Editing a nanobody against S-adenosylmethionine decarboxylase proenzyme

Target, S-adenosylmethionine decarboxylase proenzyme from Candidatus Daviesbacteria (possibly one domain of it): MAAGRFHLIIDIRSIKKEILTDEQRLSNFLVSLPPIIDMSILAGPVIAQGIPENPGLSGFVIIDYSHISVHTFTEHGQAQIDIFSCKDFDQEKAIAATLDYCQVTRDKAVTQVVGWK

Starting binder, a 121-residue nanobody: QVQLVETGGGLVQPGGSLRLSCAASGFTFSESIMGWARQVPGKGLEWVSYINDKGRISYQDSVKGRFTISRDNAKSTVYLQMNSLKPEDTAVYYCATIDTRPRGYPLKRSWGQGTQVTVSS

Folding the sequences together gives this model.
């Protein structure tokens, strides 16, 4: 039997630059999100600044059922959040936590669930 | 009204231990996410650890293996056992809760008043 795949992609626009450049805020989000979706951290968070040609922040955390990643794009006012898990999780809680991190309303988010065919 | 009261802070030498407690009232504690954050004056707030209603735990990398979060639902209390303390652990420590029952933005957070931990020779 193949491992389960529960994969939520959240693309958010119209984010203030000060949020997209705030490393401590990103770290706080990556620490808080796993228990919100009933997961635990195995490793991280790890955060890196992007190169001058692609400015922003990248962060990820390994959770007991795979990972969470975040990439911010300061020139576009955007963030991309990816939650990959072999265990199902509460997607609405994940979206709410992500909107809270980005300080935008739901209409600024596009979400996609990637299923296994 | 949510109330969170921290106790157990103090002055300790490097390598020492402290146990923080947070007594909670005014909400359904057993269904909550509880956590600890810390703040060095003039710096941003750093979340240290969370524990959810099912016992799922997260730690910031800098405290893994040294700090242990736990909860006692019967006493509506969350704890932070801090071992092998270092000078960089010096901060005001805040108990916090996150209410995730509303399904919208923003998430509601509540904080205690904080307890000072000082790690110094």
């Amino acid at each position: 039997m193949a491992a389960g795949r529960f994969h939520l992609i959240i693309d958010i626009r119209s984010i203030k630059k000060e949020i997209l450049t705030d490393e401590q805020r990103l770290s706080n989000f990556l620490v808080s999100l796993p228990p919100i979706i009933d997961m635990s951290i195995l490793a991280g968070p790890v955060i890196a600044q992007g190169i001058p040609e692609n400015p922003g922040l990248s962060g990820f955390v390994i959770i007991d059922y795979s990972h969470i990643s975040v990439h911010t794009f300061t020139e576009h006012g955007q963030a991309q959040i990816d939650i990959f898990s072999c265990k199902d999780f509460d997607q609405e809680k994940a979206i709410a936590a992500t909107l809270d991190y980005c300080q935008v309303t739901r209409d600024k988010a596009v979400t996609q669930v990637v299923g296994w065919k | 009204q949510v109330q969170l009261v921290e106790t157990g802070g103090g002055l300790v030498q490097p390598g020492g231990s402290l146990r923080l407690s947070c007594a909670a009232s005014g909400f359904t504690f057993s269904e909550s996410i509880m956590g600890w954050a810390r703040q060095v004056p003039g710096k941003g707030l750093e979340w240290v650890s969370y524990i959810n209603d099912k016992g799922r735990i997260s730690y910031q990398d800098s405290v893994k293996g040294r700090f242990t979060i736990s909860r006692d639902n019967a006493k509506s209390t969350v704890y932070l056992q801090m071992n092998s303390l270092k000078p960089e652990d010096t901060a005001v420590y805040y108990c916090a809760t996150i209410d995730t029952r509303p399904r919208g933005y923003p998430l509601k957070r509540s904080w205690g008043q904080g307890t000072q931990v000082t790690v110094s020779s």

The site on the target took in a helical stretch from Gln24 to Ile36, the loop after it from Asp38 to Pro45, a second helix around Lys93 to Asp100, and nearby loop residues including Asp64 and Lys87. The binder met it with all three CDRs and part of its framework. Numbering is sequential along each chain and follows no antibody scheme. Every structure and binding outcome described here was computed, and none was measured.

Trial 1. The edit was R56S. In the binder's CDR2, Arg56 lay against target Asp38 and Met39, formed salt bridges with Asp38 and Asp64, and sat near the like charge of Lys87. The edit was predicted to be tolerated, without gain, and the starting design remained the running best. Serine still rested on Asp38 and Met39 and hydrogen-bonded to the Asp38 backbone. Losing the salt bridges may have been offset by that bond and by relief from the repulsion with Lys87.

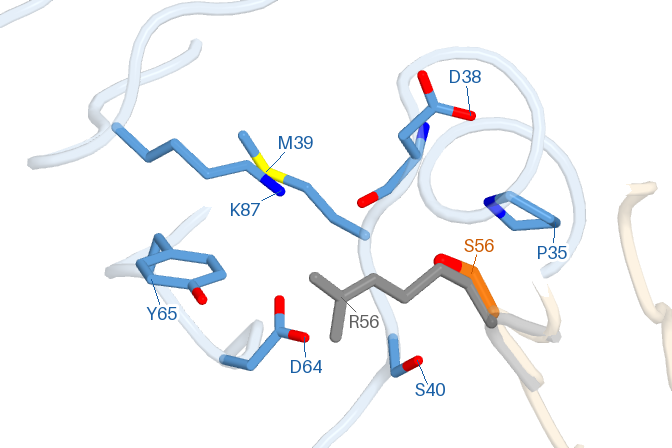
R56S, with the old side chain in gray, the new one in orange and target residues, including Asp38, Met39, Asp64 and Lys87, in blue. In every panel, a dashed line is a polar contact in that particular model; the text goes by what most predictions agree on, which may be fewer bonds.

Trial 2. K54N replaced a CDR2 lysine that formed a salt bridge with target Asp38. Predicted affinity was essentially unchanged, and the edit was not kept. Asn54 hydrogen-bonded to Asp38 and lay against it, so a neutral polar partner seemed able to stand in for the charged one.

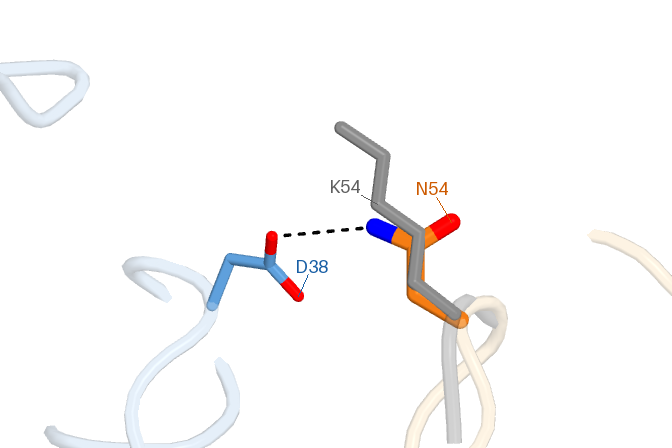
K54N beside target Asp38.

Trial 3. R103K changed the CDR3 arginine that was paired with target Asp90. The variant came out level in the prediction, leaving the running best as it was. Lys103 found no lasting partner despite keeping the positive charge, which suggested that the salt bridge to Asp90 had contributed little.

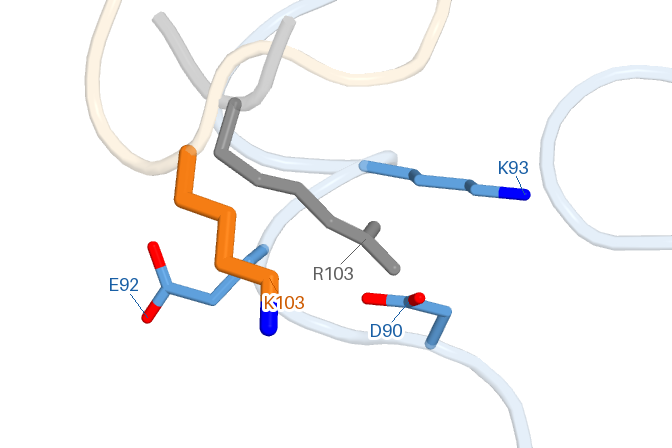
R103K with target Asp90, Glu92 and Lys93.

Trial 4. I57E put an acid in place of CDR2 Ile57, whose backbone hydrogen-bonded to target Ser40. It was expected neither to enhance nor to reduce affinity, and was set aside. Glu57 made the same bond. Because the contact ran through the binder's main chain, a very different side chain could apparently be accommodated as long as the backbone stayed in place.

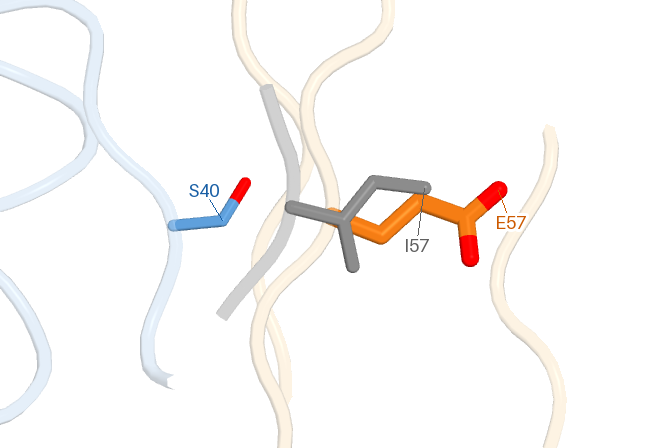
I57E next to target Ser40.

Trial 5. S58L enlarged CDR2 Ser58, which sat against target Val31, Pro35 and Ile41. Predicted affinity decreased, and the edit was dropped. Of those three, leucine reached only Ile41. In the binder's framework, Glu46 also lost target Gln24, and Trp47 lost its backbone hydrogen bond to target Asn28. Although the patch was hydrophobic, leucine was probably too bulky for it and shifted the neighboring framework.

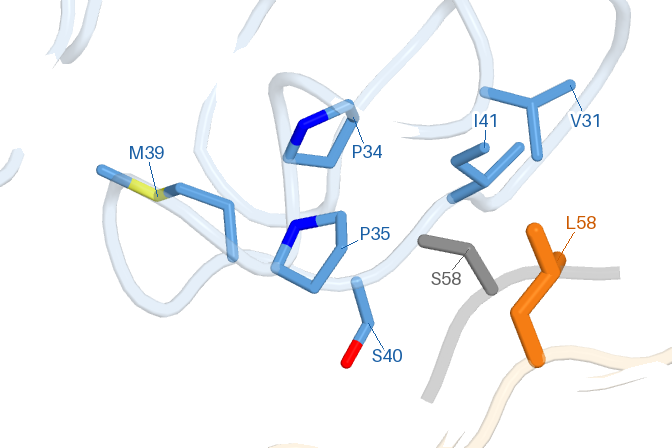
S58L among target residues including Val31, Pro35 and Ile41.

Trial 6. R56G removed the binder side chain that lay along target Asp38 and Met39 and paired with Asp38 and Asp64. The change was predicted to be damaging and was not carried forward. Gly56 only grazed target Ser40. Serine had also given up the salt bridges, at no net cost, so the likelier causes were the lost contact with Asp38 and Met39 and the extra backbone freedom of glycine.

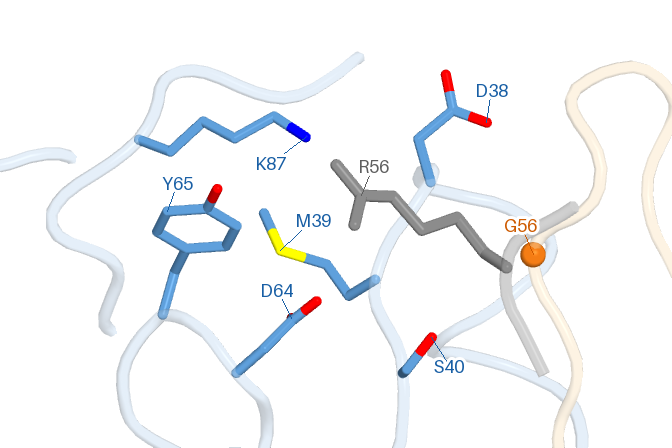
R56G with target residues including Asp38, Met39, Ser40 and Asp64.

Trial 7. R56K exchanged one basic residue for another at the binder position that touched target Asp38, Met39 and Asp64, close to Lys87. The variant came out ahead in the prediction and became the running best. Lys56 kept the packing on Asp38 and Met39 and the salt bridge to Asp64, but no longer formed one with Asp38, and it was still near Lys87. Its slimmer tip may have fitted better among these mixed charges, though the contacts alone did not account for the gain.

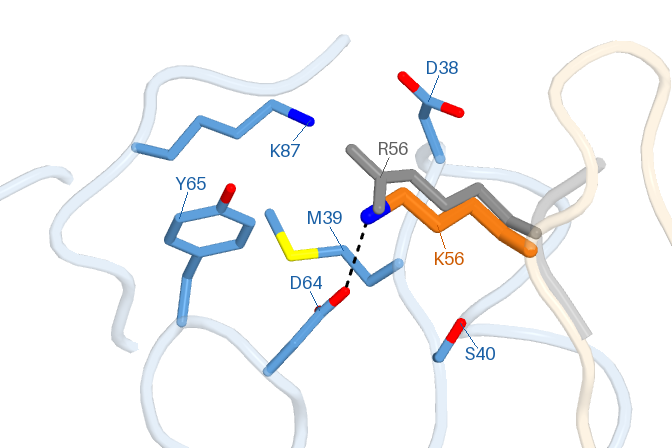
R56K with target residues including Asp38, Met39, Asp64 and Lys87.

Trial 8. K54Y placed an aromatic ring at binder Lys54, which had been a salt-bridge partner of target Asp38 in the starting design. The edit was expected to reduce affinity, so lysine stayed. Tyr54 made only glancing contact with Asp38, and binder Gln60 lost its hydrogen bond to target Ser27. Lysine and asparagine could each offer the carboxylate a polar group, whereas the large, rigid ring probably could not bring its hydroxyl into position.

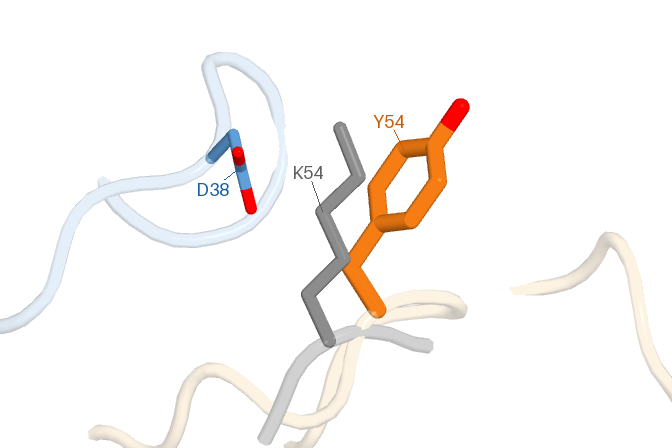
K54Y beside target Asp38.

Trial 9. S58A took the hydroxyl off binder Ser58. In the running best, this serine rested on target Val31, Pro35 and Ile41 and also hydrogen-bonded to the Val31 backbone. Predicted affinity increased, and the edit joined R56K in the running best. Ala58 gave up the hydrogen bond but held all the packing. Burying a hydroxyl costs it its bonds to water, so a methyl group likely suited this nonpolar spot better, while avoiding the crowding inferred for leucine.

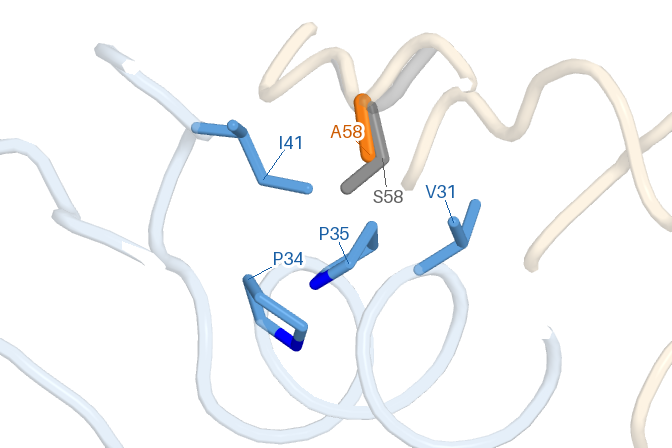
S58A among target Val31, Pro34, Pro35 and Ile41.

Trial 10. I57S shortened binder Ile57, whose backbone now hydrogen-bonded both to target Ser40 and to the main chain of target Ile41. The variant came out behind in the prediction and was discarded. Ser57 lost both bonds and merely brushed those residues. A small polar side chain may have held this stretch of CDR2 less firmly than isoleucine, or than glutamate, which had preserved the Ser40 bond.

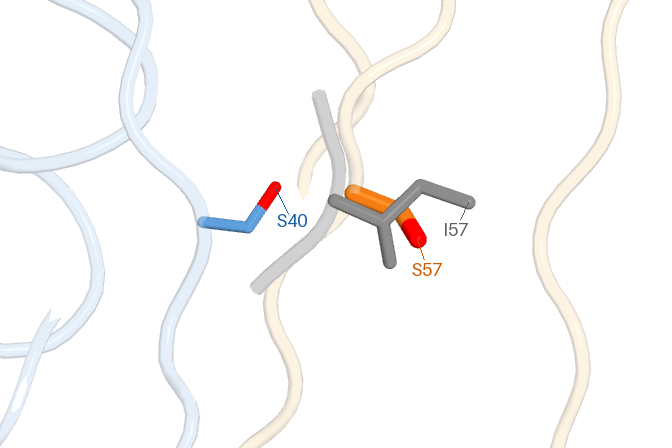
I57S next to target Ser40.

Trial 11. I33A trimmed the CDR1 isoleucine that packed against target Ile36. Predicted affinity decreased sharply, and the running best stood. Ala33 had no persistent contact with the target, and the losses spread. Binder Tyr50 left target Val31, binder Ile57 lost its main-chain bond to target Ile41, and binder Lys64 lost its bond to the backbone of target Gly44. Binder Asp53 also came close to the like charge of target Asp38. The hydrophobic contact between the two isoleucines appeared to help seat the neighboring CDR2.

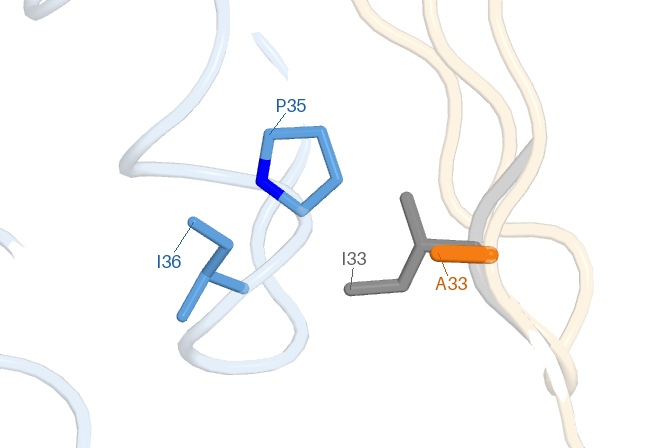
I33A facing target Pro35 and Ile36.

Trial 12. I57R brought a long basic side chain to binder Ile57, the residue bonded through its backbone to target Ser40 and Ile41. This edit was predicted to be damaging and was not kept. Like serine, arginine lost both hydrogen bonds and hardly touched either residue. Length alone was therefore not enough. The outcomes seemed to follow whether the backbone bonding survived, although the contacts did not show why glutamate preserved the Ser40 bond and arginine did not.

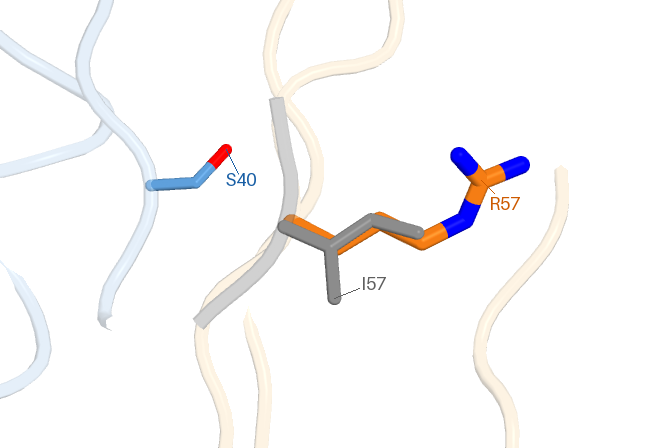
I57R next to target Ser40.

Trial 13. Y50I replaced the CDR2 tyrosine lying across Val31, Ser32 and Pro35 of the target helix. The edit was predicted to be advantageous and was carried forward with R56K and S58A. Ile50 covered the same residues. Binder Trp47 gained contact with target Val31 as binder Gln60 lost it, and binder Tyr105 lost its contact with target Gln103. A compact aliphatic side chain probably fitted this largely nonpolar face better than the ring and let the tryptophan settle against it.

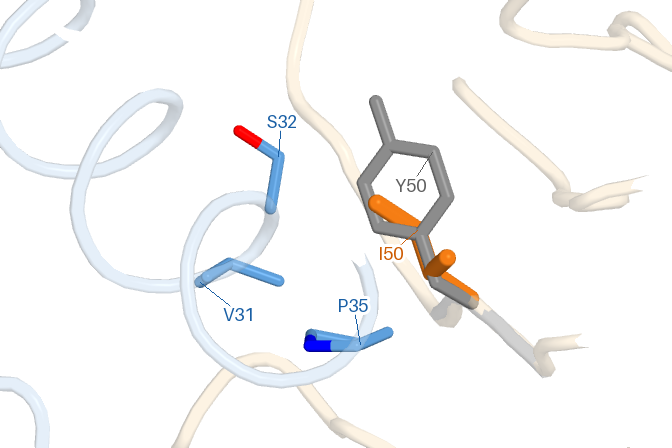
Y50I against target Val31, Ser32 and Pro35.

Trial 14. R103Y changed binder Arg103, which in the current running best had no stable contact with the target. Predicted affinity stayed about the same, and arginine was retained. Tyr103 found no partner either, so the aromatic surface apparently went unused.

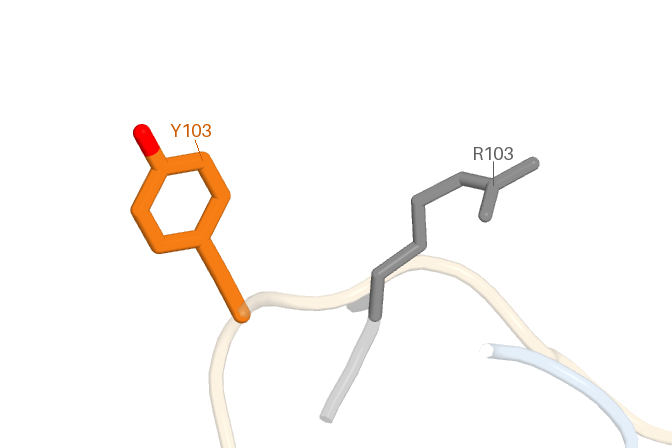
R103Y, with the old binder laid onto the new pose and no target residue near enough to be drawn.

Trial 15. I57L swapped binder Ile57 for its isomer, at the position whose backbone bonded to target Ser40 and Ile41. The swap was predicted to be tolerated but brought no advantage, and it was not adopted. Leu57 kept both bonds, while binder Leu107 lost a backbone hydrogen bond to target Asp100. As with glutamate, preserving the backbone contact at position 57 seemed sufficient, and branching at the beta carbon was not required.

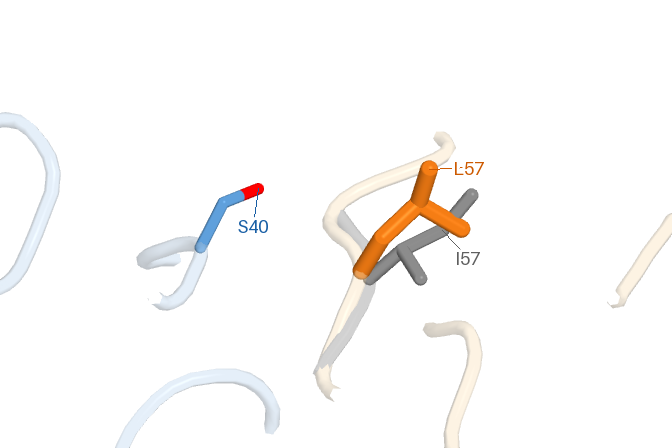
I57L next to target Ser40.

Trial 16. R103T put a short polar residue in place of binder Arg103, which was not engaging the target. The two designs came out about even in the prediction, and the running best was unchanged. Thr103 also made no lasting contact, suggesting that neither length nor charge mattered much here.

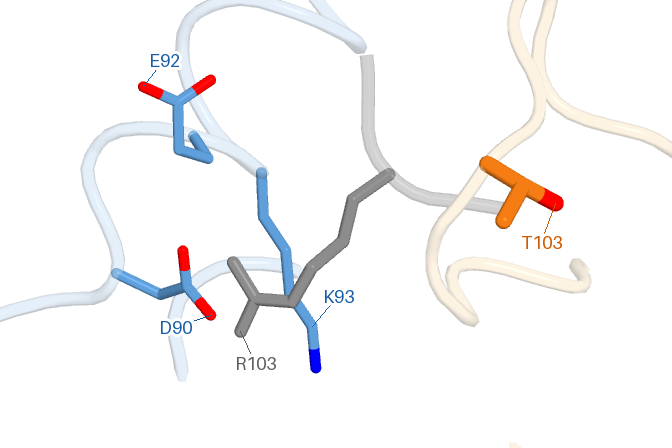
R103T with target Asp90, Glu92 and Lys93.

Trial 17. R103G removed the unpartnered side chain of binder Arg103 altogether. No real change in affinity was expected from it, and it was left out. Gly103 likewise formed no regular contact. Since lysine, tyrosine, threonine and glycine all fared alike, this CDR3 position probably lay outside the working interface.

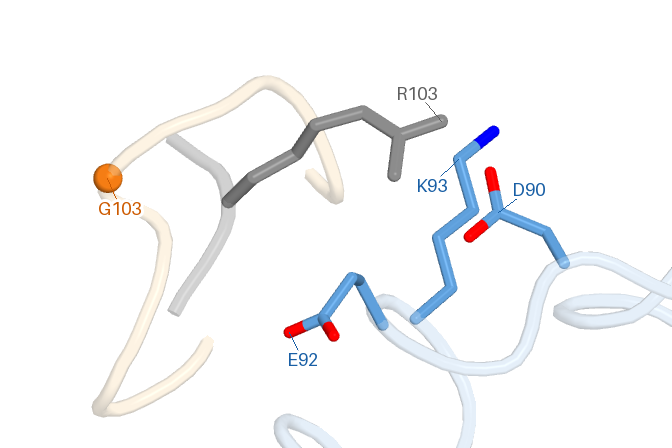
R103G with target Asp90, Glu92 and Lys93.

Trial 18. I33H set an imidazole ring where binder Ile33 pressed against target Ile36. Predicted affinity decreased, and isoleucine stayed. His33 still touched Ile36, but binder Ile50 lost its contact with target Val31. Histidine probably filled some of the space that alanine had left empty, but its flat, polar ring seemed a poorer match for an aliphatic partner.

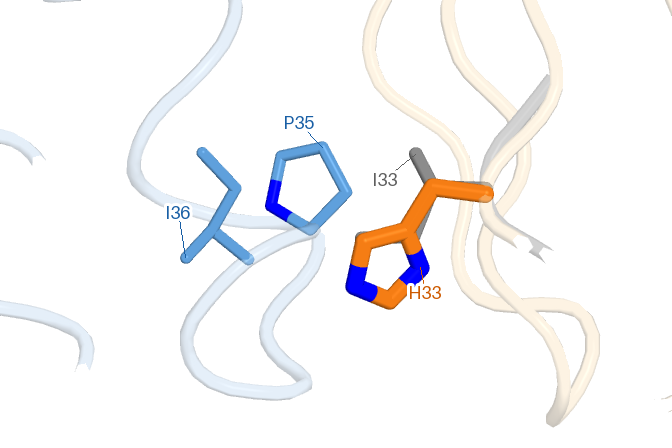
I33H facing target Pro35 and Ile36.

The best design overall carried R56K, S58A and Y50I, all in CDR2. It came out far ahead of the starting design in the prediction, and its interface was modelled with confidence.

Final binder: QVQLVETGGGLVQPGGSLRLSCAASGFTFSESIMGWARQVPGKGLEWVSIINDKGKIAYQDSVKGRFTISRDNAKSTVYLQMNSLKPEDTAVYYCATIDTRPRGYPLKRSWGQGTQVTVSS

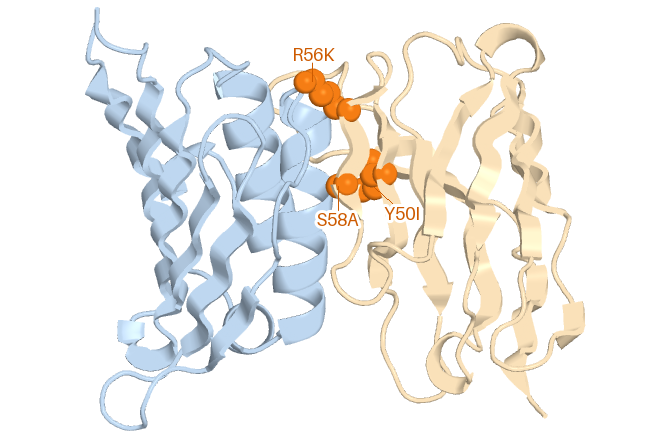
The whole final complex, with the target in pale blue, the binder in pale orange and the side chains that differ from the start as orange spheres.

For this target, the predictions favored close-fitting aliphatic side chains against the patch formed by target Val31, Pro35, Ile36 and Ile41. On the binder, that meant isoleucine at 33, isoleucine at 50 and a residue as small as alanine at 58. Along the adjoining target loop, they favored lysine at binder position 56, lying on Asp38 and Met39 and paired with Asp64. Position 57 needed a residue that kept its backbone bonded to the loop at Ser40, as isoleucine, leucine and glutamate did. Position 54, near target Asp38, accepted lysine or asparagine, and position 103 was indifferent to every replacement tried.

Other contacts in the final model were never tested by an edit. They included binder Asn52 with target Pro35 and Asp38, binder Leu45 and Trp47 with target Asn28, and binder Thr100, Leu107 and Arg109 along the target's second helix.

The predictions argued against leucine's bulk at binder position 58, glycine at 56, tyrosine at 54, and serine or arginine at 57. They also disfavored histidine at 33 and, most strongly, shrinking that isoleucine to alanine.